Biochemist: We start with a nanobody against a PemK-like, MazF-like toxin from a Mucilaginibacter type II toxin-antitoxin system. Numbering is sequential along each chain.

Target: MSFKEGHIVALNFEMPNDGSYLEHPAVIISCDEVYSKDKCYVCVMISGTEQTDRFSFKLDSTMYEKPHIGKKSQVRCHLILYVLEKYILDLQPFNKLTPQAMERLIAHINDATFDAA

Starting nanobody: DVQLVESGGGLVQAGGSLRVSCAASGRGLDDYLFGWFRQAPGKEREFVAAITWEDGSTYYADSVKGRFTISRDSAKNTVYLQMNSLKPEDTAVYYCAAVLDLLTAEQLKSVRFRYWGQGTQVTVSS

Computed backbone of the complex, before any changes:
């Protein structure tokens, strides 16, 4: 199964000491060719913290394709990850950001994280 | 990394009340949606209620609305299910469950919840 740009997923990191897991939400930002070529994804971490800085991209209910229940969150635009497919636990995404939200997110990543604006 | 332990199940007469509790432990509990499911003998596990940890928003199955109340005590890391006006049809094993707070409303009925307690038996006699 392949995930698409904008999909909201849970990344899972197994703790080496006791086999417990640390889950963390993320959004897929890579295009389909990244997956087709190397069976991996580029993701950016989502956080539920309220404190913001220049790397914050706030998420609101209008940015999701489907009604999101739960707290407001932010994308941490500097926390970019390469992940193998096996680190995504679920076979299906939880939700998807709208194309408009993704366009704004990518612009913010460029402006804040890479200073390319 | 979330662990859930239910307690408070028991035998109660129809029309009575019972409160079950779910003690949660682990990292990042604020990021989780907590819920109660139940499974009667010979039936599939079904959604009962859910609560978001941070803002306390609640969700209920139609079969329990007005009778059951989900709540939380953040100081004790505990989720409660207050069950009033109990019916014999409420007899089941009640499971506490948790998942990252990413679900849509459609997904609440699913078993996409990742962490599960071992369950507590609630028996409602006629």
């Amino acid at each position: 199964m392949s995930f698409k740009e904008g999909h909201i997923v849970a990344l899972n990191f197994e703790m080496p000491n006791d086999g417990s897991y640390l889950e963390h939400p993320a959004v897929i930002i890579s295009c389909d060719e990244v997956y087709s070529k190397d069976k991996c994804y580029v993701c950016v971490m989502i956080s539920g913290t309220e404190q913001t800085d220049r790397f914050s991209f706030k998420l609101d209910s209008t940015m999701y394709e489907k009604p999101h229940i739960g707290k407001k969150s932010q994308v941490r635009c500097h926390l970019i990850l390469y992940v193998l497919e096996k680190y995504i636990l679920d076979l299906q995404p939880f939700n998807k950001l709208t194309p408009q939200a993704m366009e704004r997110l990518i612009a913010h990543i460029n402006d804040a994280t890479f200073d390319a604006a | 990394d979330v662990q859930l332990v239910e307690s408070g199940g028991g035998l109660v007469q129809a029309g009575g009340s019972l409160r079950v509790s779910c003690a949660a432990s682990g990292r990042g509990l604020d990021d989780y949606l907590f819920g109660w499911f139940r499974q009667a003998p010979g039936k599939e596990r079904e959604f009962v209620a859910a609560i978001t940890w941070e803002d306390g928003s609640t969700y209920y199955a139609d079969s329990v609305k007005g009778r059951f109340t989900i709540s939380r005590d953040s100081a004790k890391n505990t989720v409660y299910l207050q069950m009033n006006s109990l019916k014999p049809e409420d007899t089941a094993v009640y499971y506490c469950a948790a998942v990252l707070d990413l679900l849509t409303a459609e997904q609440l009925k699913s078993v996409r919840f990742r962490y599960w307690g071992q369950g507590t038996q609630v028996t409602v006699s006629s």

How does it sit?

Structural biologist: Its CDR3 makes most of the contact, laying V99, L100, L102 and L103 across a surface that includes target I8, P25, I69 and F94. Binder Y32, R114 and Y115 converge on target E23, while binder R112 and R114 form salt bridges with target D90. These structures, like every gain, loss or unchanged result, are computed estimates rather than measurements.

Biochemist: What comes of the first step, editing the binder with D30T, L103I and A105F?

Structural biologist: Predicted binding is stronger, making this the best design so far. Binder A105 only grazes the target, whereas F105 rests against target P67, H68 and I69. Binder I103 keeps leucine's contacts, and T30 has no stable partner. The added nonpolar contact plausibly helps, though no edit is isolated.

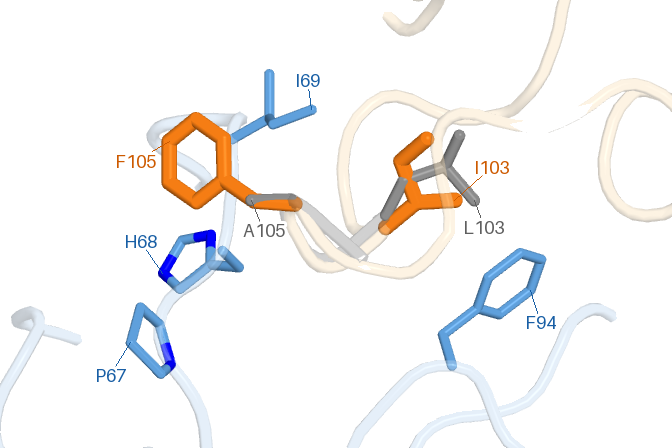
L103I and A105F appear with target P67, H68, I69 and F94, with old side chains gray, new ones orange and target residues blue. Each close-up shows one of several predicted models, with close polar atoms joined by dashes; some don't hold up in repeat predictions, and the text doesn't count them.

Biochemist: Building on that, what about T52I, L100F and Y115Q?

Structural biologist: They are predicted to weaken binding and are dropped. Binder F100 adds contact with target F94, and position 52 stays peripheral. However, binder positions 115 and 32 both lose their hydrogen bonds to target E23, which may outweigh the added packing.

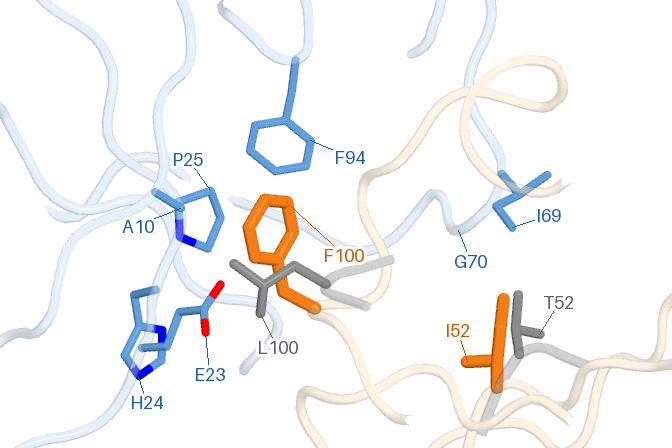
L100F and T52I are shown with target E23, P25, G70 and F94.

Biochemist: And T52L, D55E, F105R and L108W?

Structural biologist: A large predicted loss, so none is kept. Binder L52 and E55 gain contact, and W108 meets target I69 as leucine does. Binder R105 makes a backbone hydrogen bond with target P67 but gives up phenylalanine's packing along that loop, one possible cost.

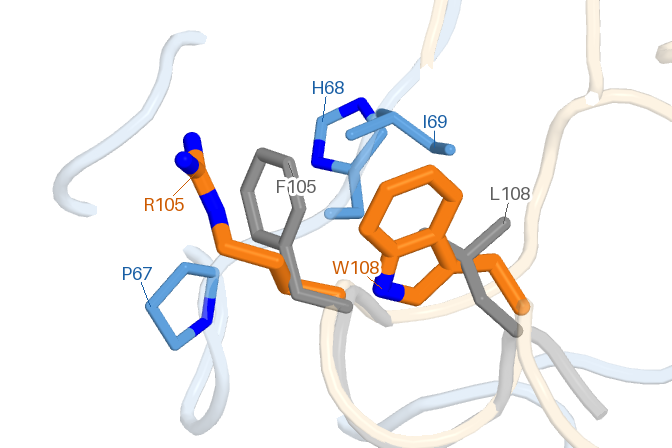
F105R and L108W appear beside target P67, H68 and I69.

Biochemist: How do D101Q, L102D and T104L fare?

Structural biologist: Predicted binding is far weaker, and they are discarded. Beforehand, binder D101 shares a backbone hydrogen bond with target G70, L102 touches target P25, and T104 meets target K66 and N95. Afterwards the nanobody cannot be placed reliably. I suspect the cost of burying aspartate's charge on a nonpolar surface.

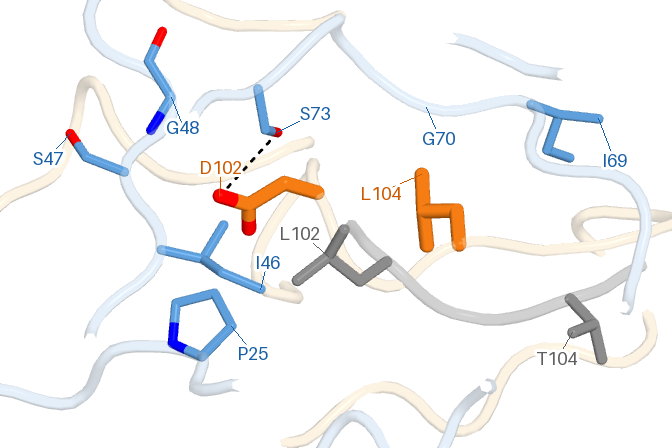
L102D and T104L are drawn with target P25, I46, I69 and G70.

Biochemist: What happens with E54Y, S57R, L102M and K109T?

Structural biologist: This version is predicted to bind more tightly and becomes the best design so far. Binder Y54 replaces a likely repulsion from target E50 with a hydrogen bond. Binder R57 reaches the backbone of target I69 and G70, which serine does not. Flexible M102 keeps target P25 and adds target I8 and Y64, while position 109 stays off the interface. Any of the new contacts could contribute, despite reduced packing by binder T104 and F105.

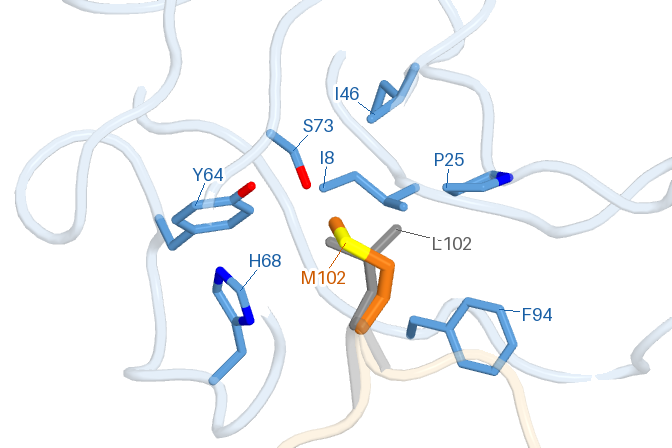
L102M is shown among target I8, P25, I46 and Y64.

Biochemist: What about Y32F, Y59R, T104S and R114I?

Structural biologist: They are predicted to weaken binding greatly and are set aside. Binder I114 cannot form arginine's salt bridges with target E23 and D90, and F32 lacks the hydroxyl that bonds to target E23. Binder R59 leaves target I69, while S104 settles against target K66. Depriving the acidic patch of partners seems the likeliest cause.

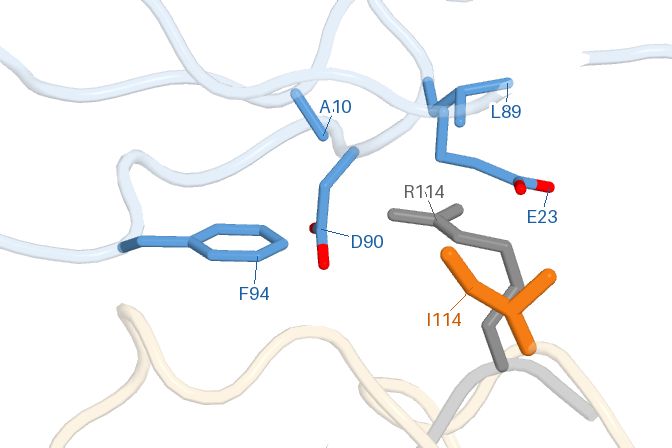
R114I appears with target E23, L89 and D90.

Biochemist: And Y54I, V99L and L100F?

Structural biologist: Predicted binding is much weaker, so the best design so far stands. Binder I54 loses the hydrogen bond to target E50. Binder L99 still meets target F94, but position 100 no longer does. Either the missing hydroxyl or an awkward ring could matter.

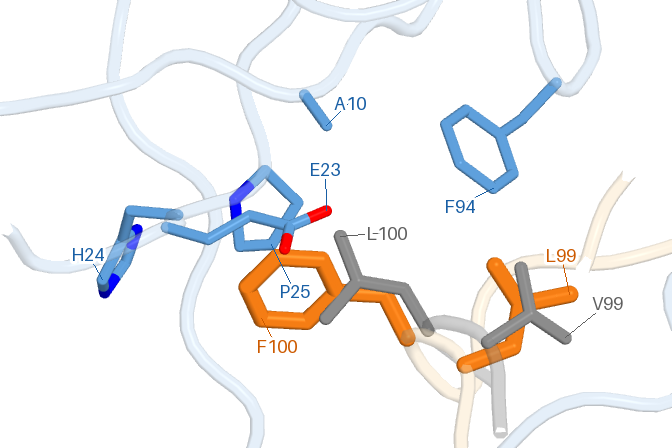
L100F and V99L are drawn beside target E23, H24, P25 and F94.

Biochemist: Where do R57H and L100Y lead?

Structural biologist: To a predicted loss, and neither is retained. Binder H57 loses arginine's hydrogen bonds to the target backbone. Binder L100 touches target E23, H24, P25 and F94, whereas Y100 keeps only P25. Aromatic rings may fit poorly here, though other edits always accompany them.

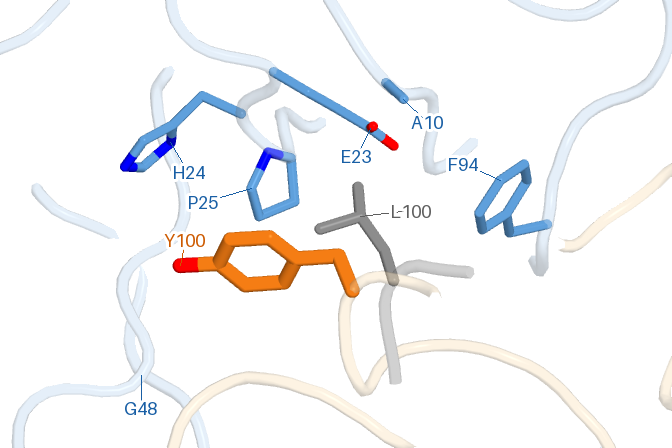
L100Y is shown with target E23, H24, P25 and F94.

Biochemist: What of Y54Q, T104D, R114V and Y115K?

Structural biologist: That variant is predicted to bind far more weakly and is dropped. No dependable pose emerges, so its contacts are unknown. The edits replace side chains that bond to target E50, E23 and D90, which could explain the loss.

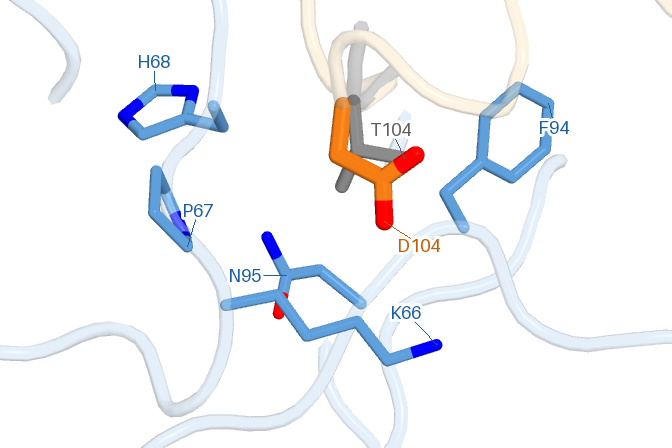
T104D appears near target K66, P67, H68, F94 and N95.

Biochemist: How about Y59N and E106D?

Structural biologist: A predicted gain, and both join the best design so far. Binder D106 keeps glutamate's salt bridge with target K66, while N59 loses tyrosine's contact with target I69. Elsewhere, binder R57 settles against target I69 and M102 against target H68, but binder I103 loses its hold on target I69. These mixed shifts don't clearly explain the gain.

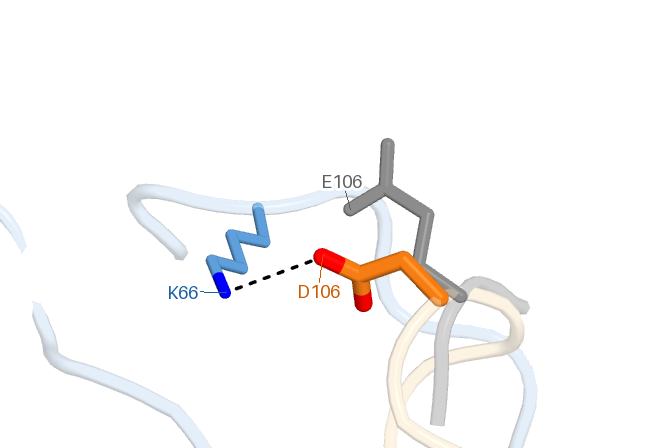
E106D is drawn beside target K66.

Biochemist: What do Y32H, T52V, Y54W and V99N do?

Structural biologist: They are predicted to weaken binding and are not kept. Binder H32 and W54 lose the tyrosines' hydrogen bonds to target E23 and E50, respectively. Polar N99 only skims target F94, while V52 preserves contact with target I69. The tyrosine hydroxyls again look useful.

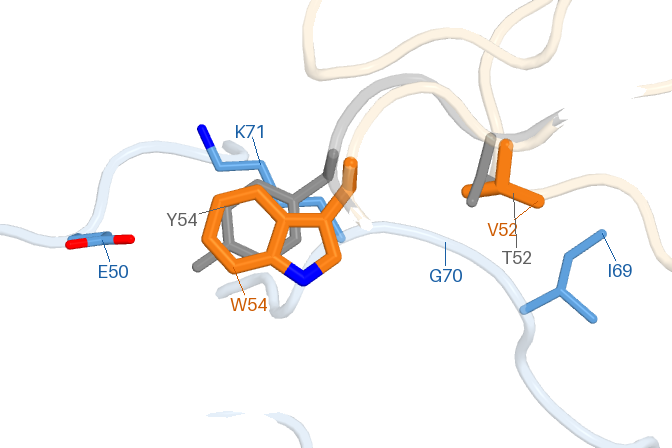
Y54W and T52V appear with target E50, I69, G70 and K71.

Biochemist: And R27P with R57S?

Structural biologist: Predicted binding is far weaker, so both are discarded. Returning binder position 57 to serine removes a hydrogen bond to the backbone of target H68 and packing against target I69. Binder R27 only brushes target M15 and L22, and P27 has no lasting contact, but proline might also reshape CDR1.

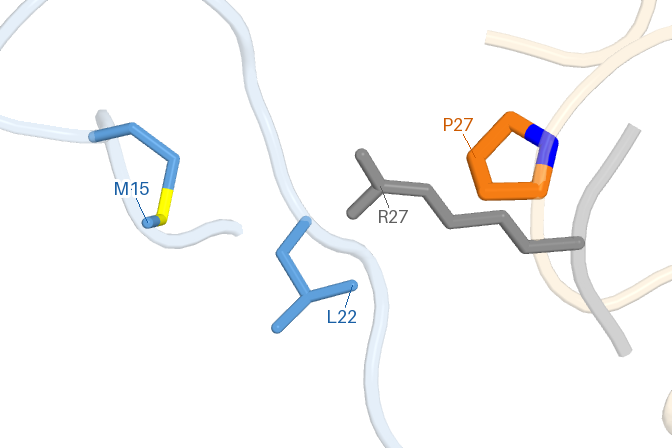
R27P is shown with target M15 and L22.

Biochemist: What follows from T30S, T52R, M102K and F105Y?

Structural biologist: A large predicted loss, leaving the best design so far unchanged. Binder S30 and Y105 preserve their contacts, and R52 adds hydrogen bonds to the target backbone. Binder K102 bonds to target S73 but loses methionine's contacts with target I8, I46 and H68. As with aspartate, charge probably suits this largely nonpolar site poorly.

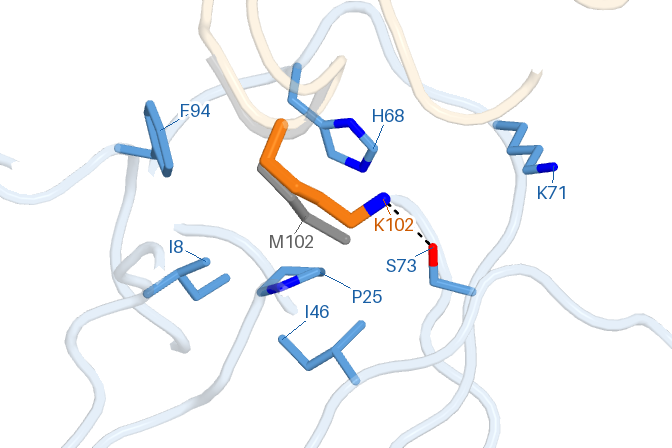
M102K appears among target I8, P25, I46, H68, S73 and F94.

Biochemist: How do R57K and Y115N compare?

Structural biologist: The design is predicted to bind more weakly, and neither edit stays. Binder K57 still touches target I69 but lacks arginine's hydrogen bond, suggesting that charge alone may not suffice. Binder positions 115 and 32 also lose their bonds to target E23, so the causes cannot be separated.

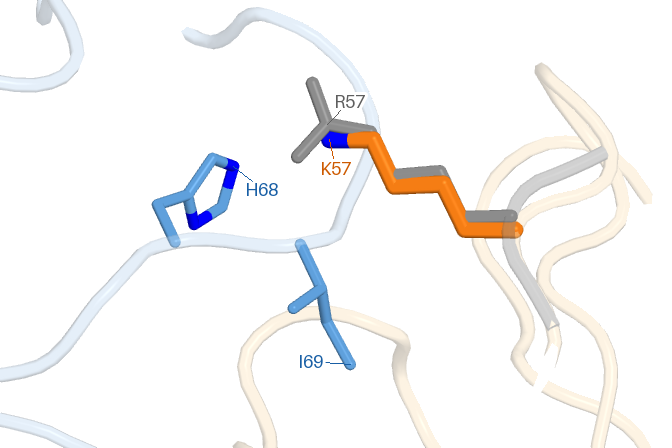
R57K is drawn with target H68 and I69.

Biochemist: And R27L, T52A, Y54W and I103Y?

Structural biologist: Predicted binding is much weaker, and they are dropped. Binder A52 loses target I69, W54 loses the bond to target E50, and L27 makes no stable contact. Binder Y103 still meets target F94, but nearby V99 and D101 lose some contacts, perhaps because the larger ring shifts CDR3.

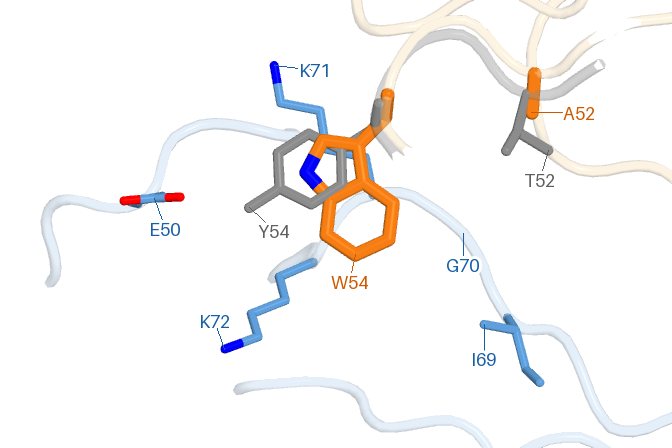
Y54W and T52A appear beside target E50, I69, G70 and K71.

Biochemist: Which design is best overall?

Structural biologist: The one carrying D30T, E54Y, S57R, Y59N, L102M, L103I, A105F, E106D and K109T. It is predicted to bind far more tightly than the start, with a confidently modelled interface.

Its sequence: DVQLVESGGGLVQAGGSLRVSCAASGRGLTDYLFGWFRQAPGKEREFVAAITWYDGRTNYADSVKGRFTISRDSAKNTVYLQMNSLKPEDTAVYYCAAVLDMITFDQLTSVRFRYWGQGTQVTVSS

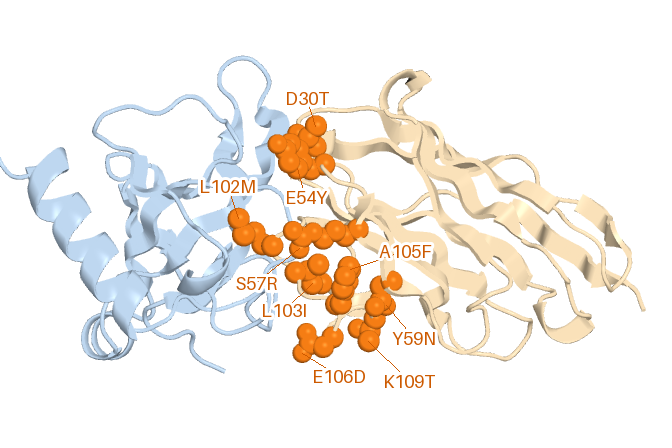
The whole complex shows the target in pale blue, the binder in pale orange and the edited side chains as orange spheres.

Biochemist: So what does this target want from a binder?

Structural biologist: The predictions favor a nonpolar center ringed by polar partners, although grouped edits make each position's preference an inference. Centrally, they favor aliphatic or flexible side chains, binder V99, L100, M102 and I103, over the patch formed by target I8, P25, I46 and F94, with binder F105 against target I69.

Around that, they favor tyrosines at binder 32 and 115 for target E23, arginine at 114 for target E23 and D90, and tyrosine at 54 for target E50. Along the target loop from K66 to K71, they favor binder R57 bonding to the backbone, T52 against target I69, and an acidic residue at 106 facing target K66.

They argue against charge at binder 102, aromatic rings at 100, replacing arginine at 57 or 114, and removing the tyrosine hydroxyls that meet the target's glutamates.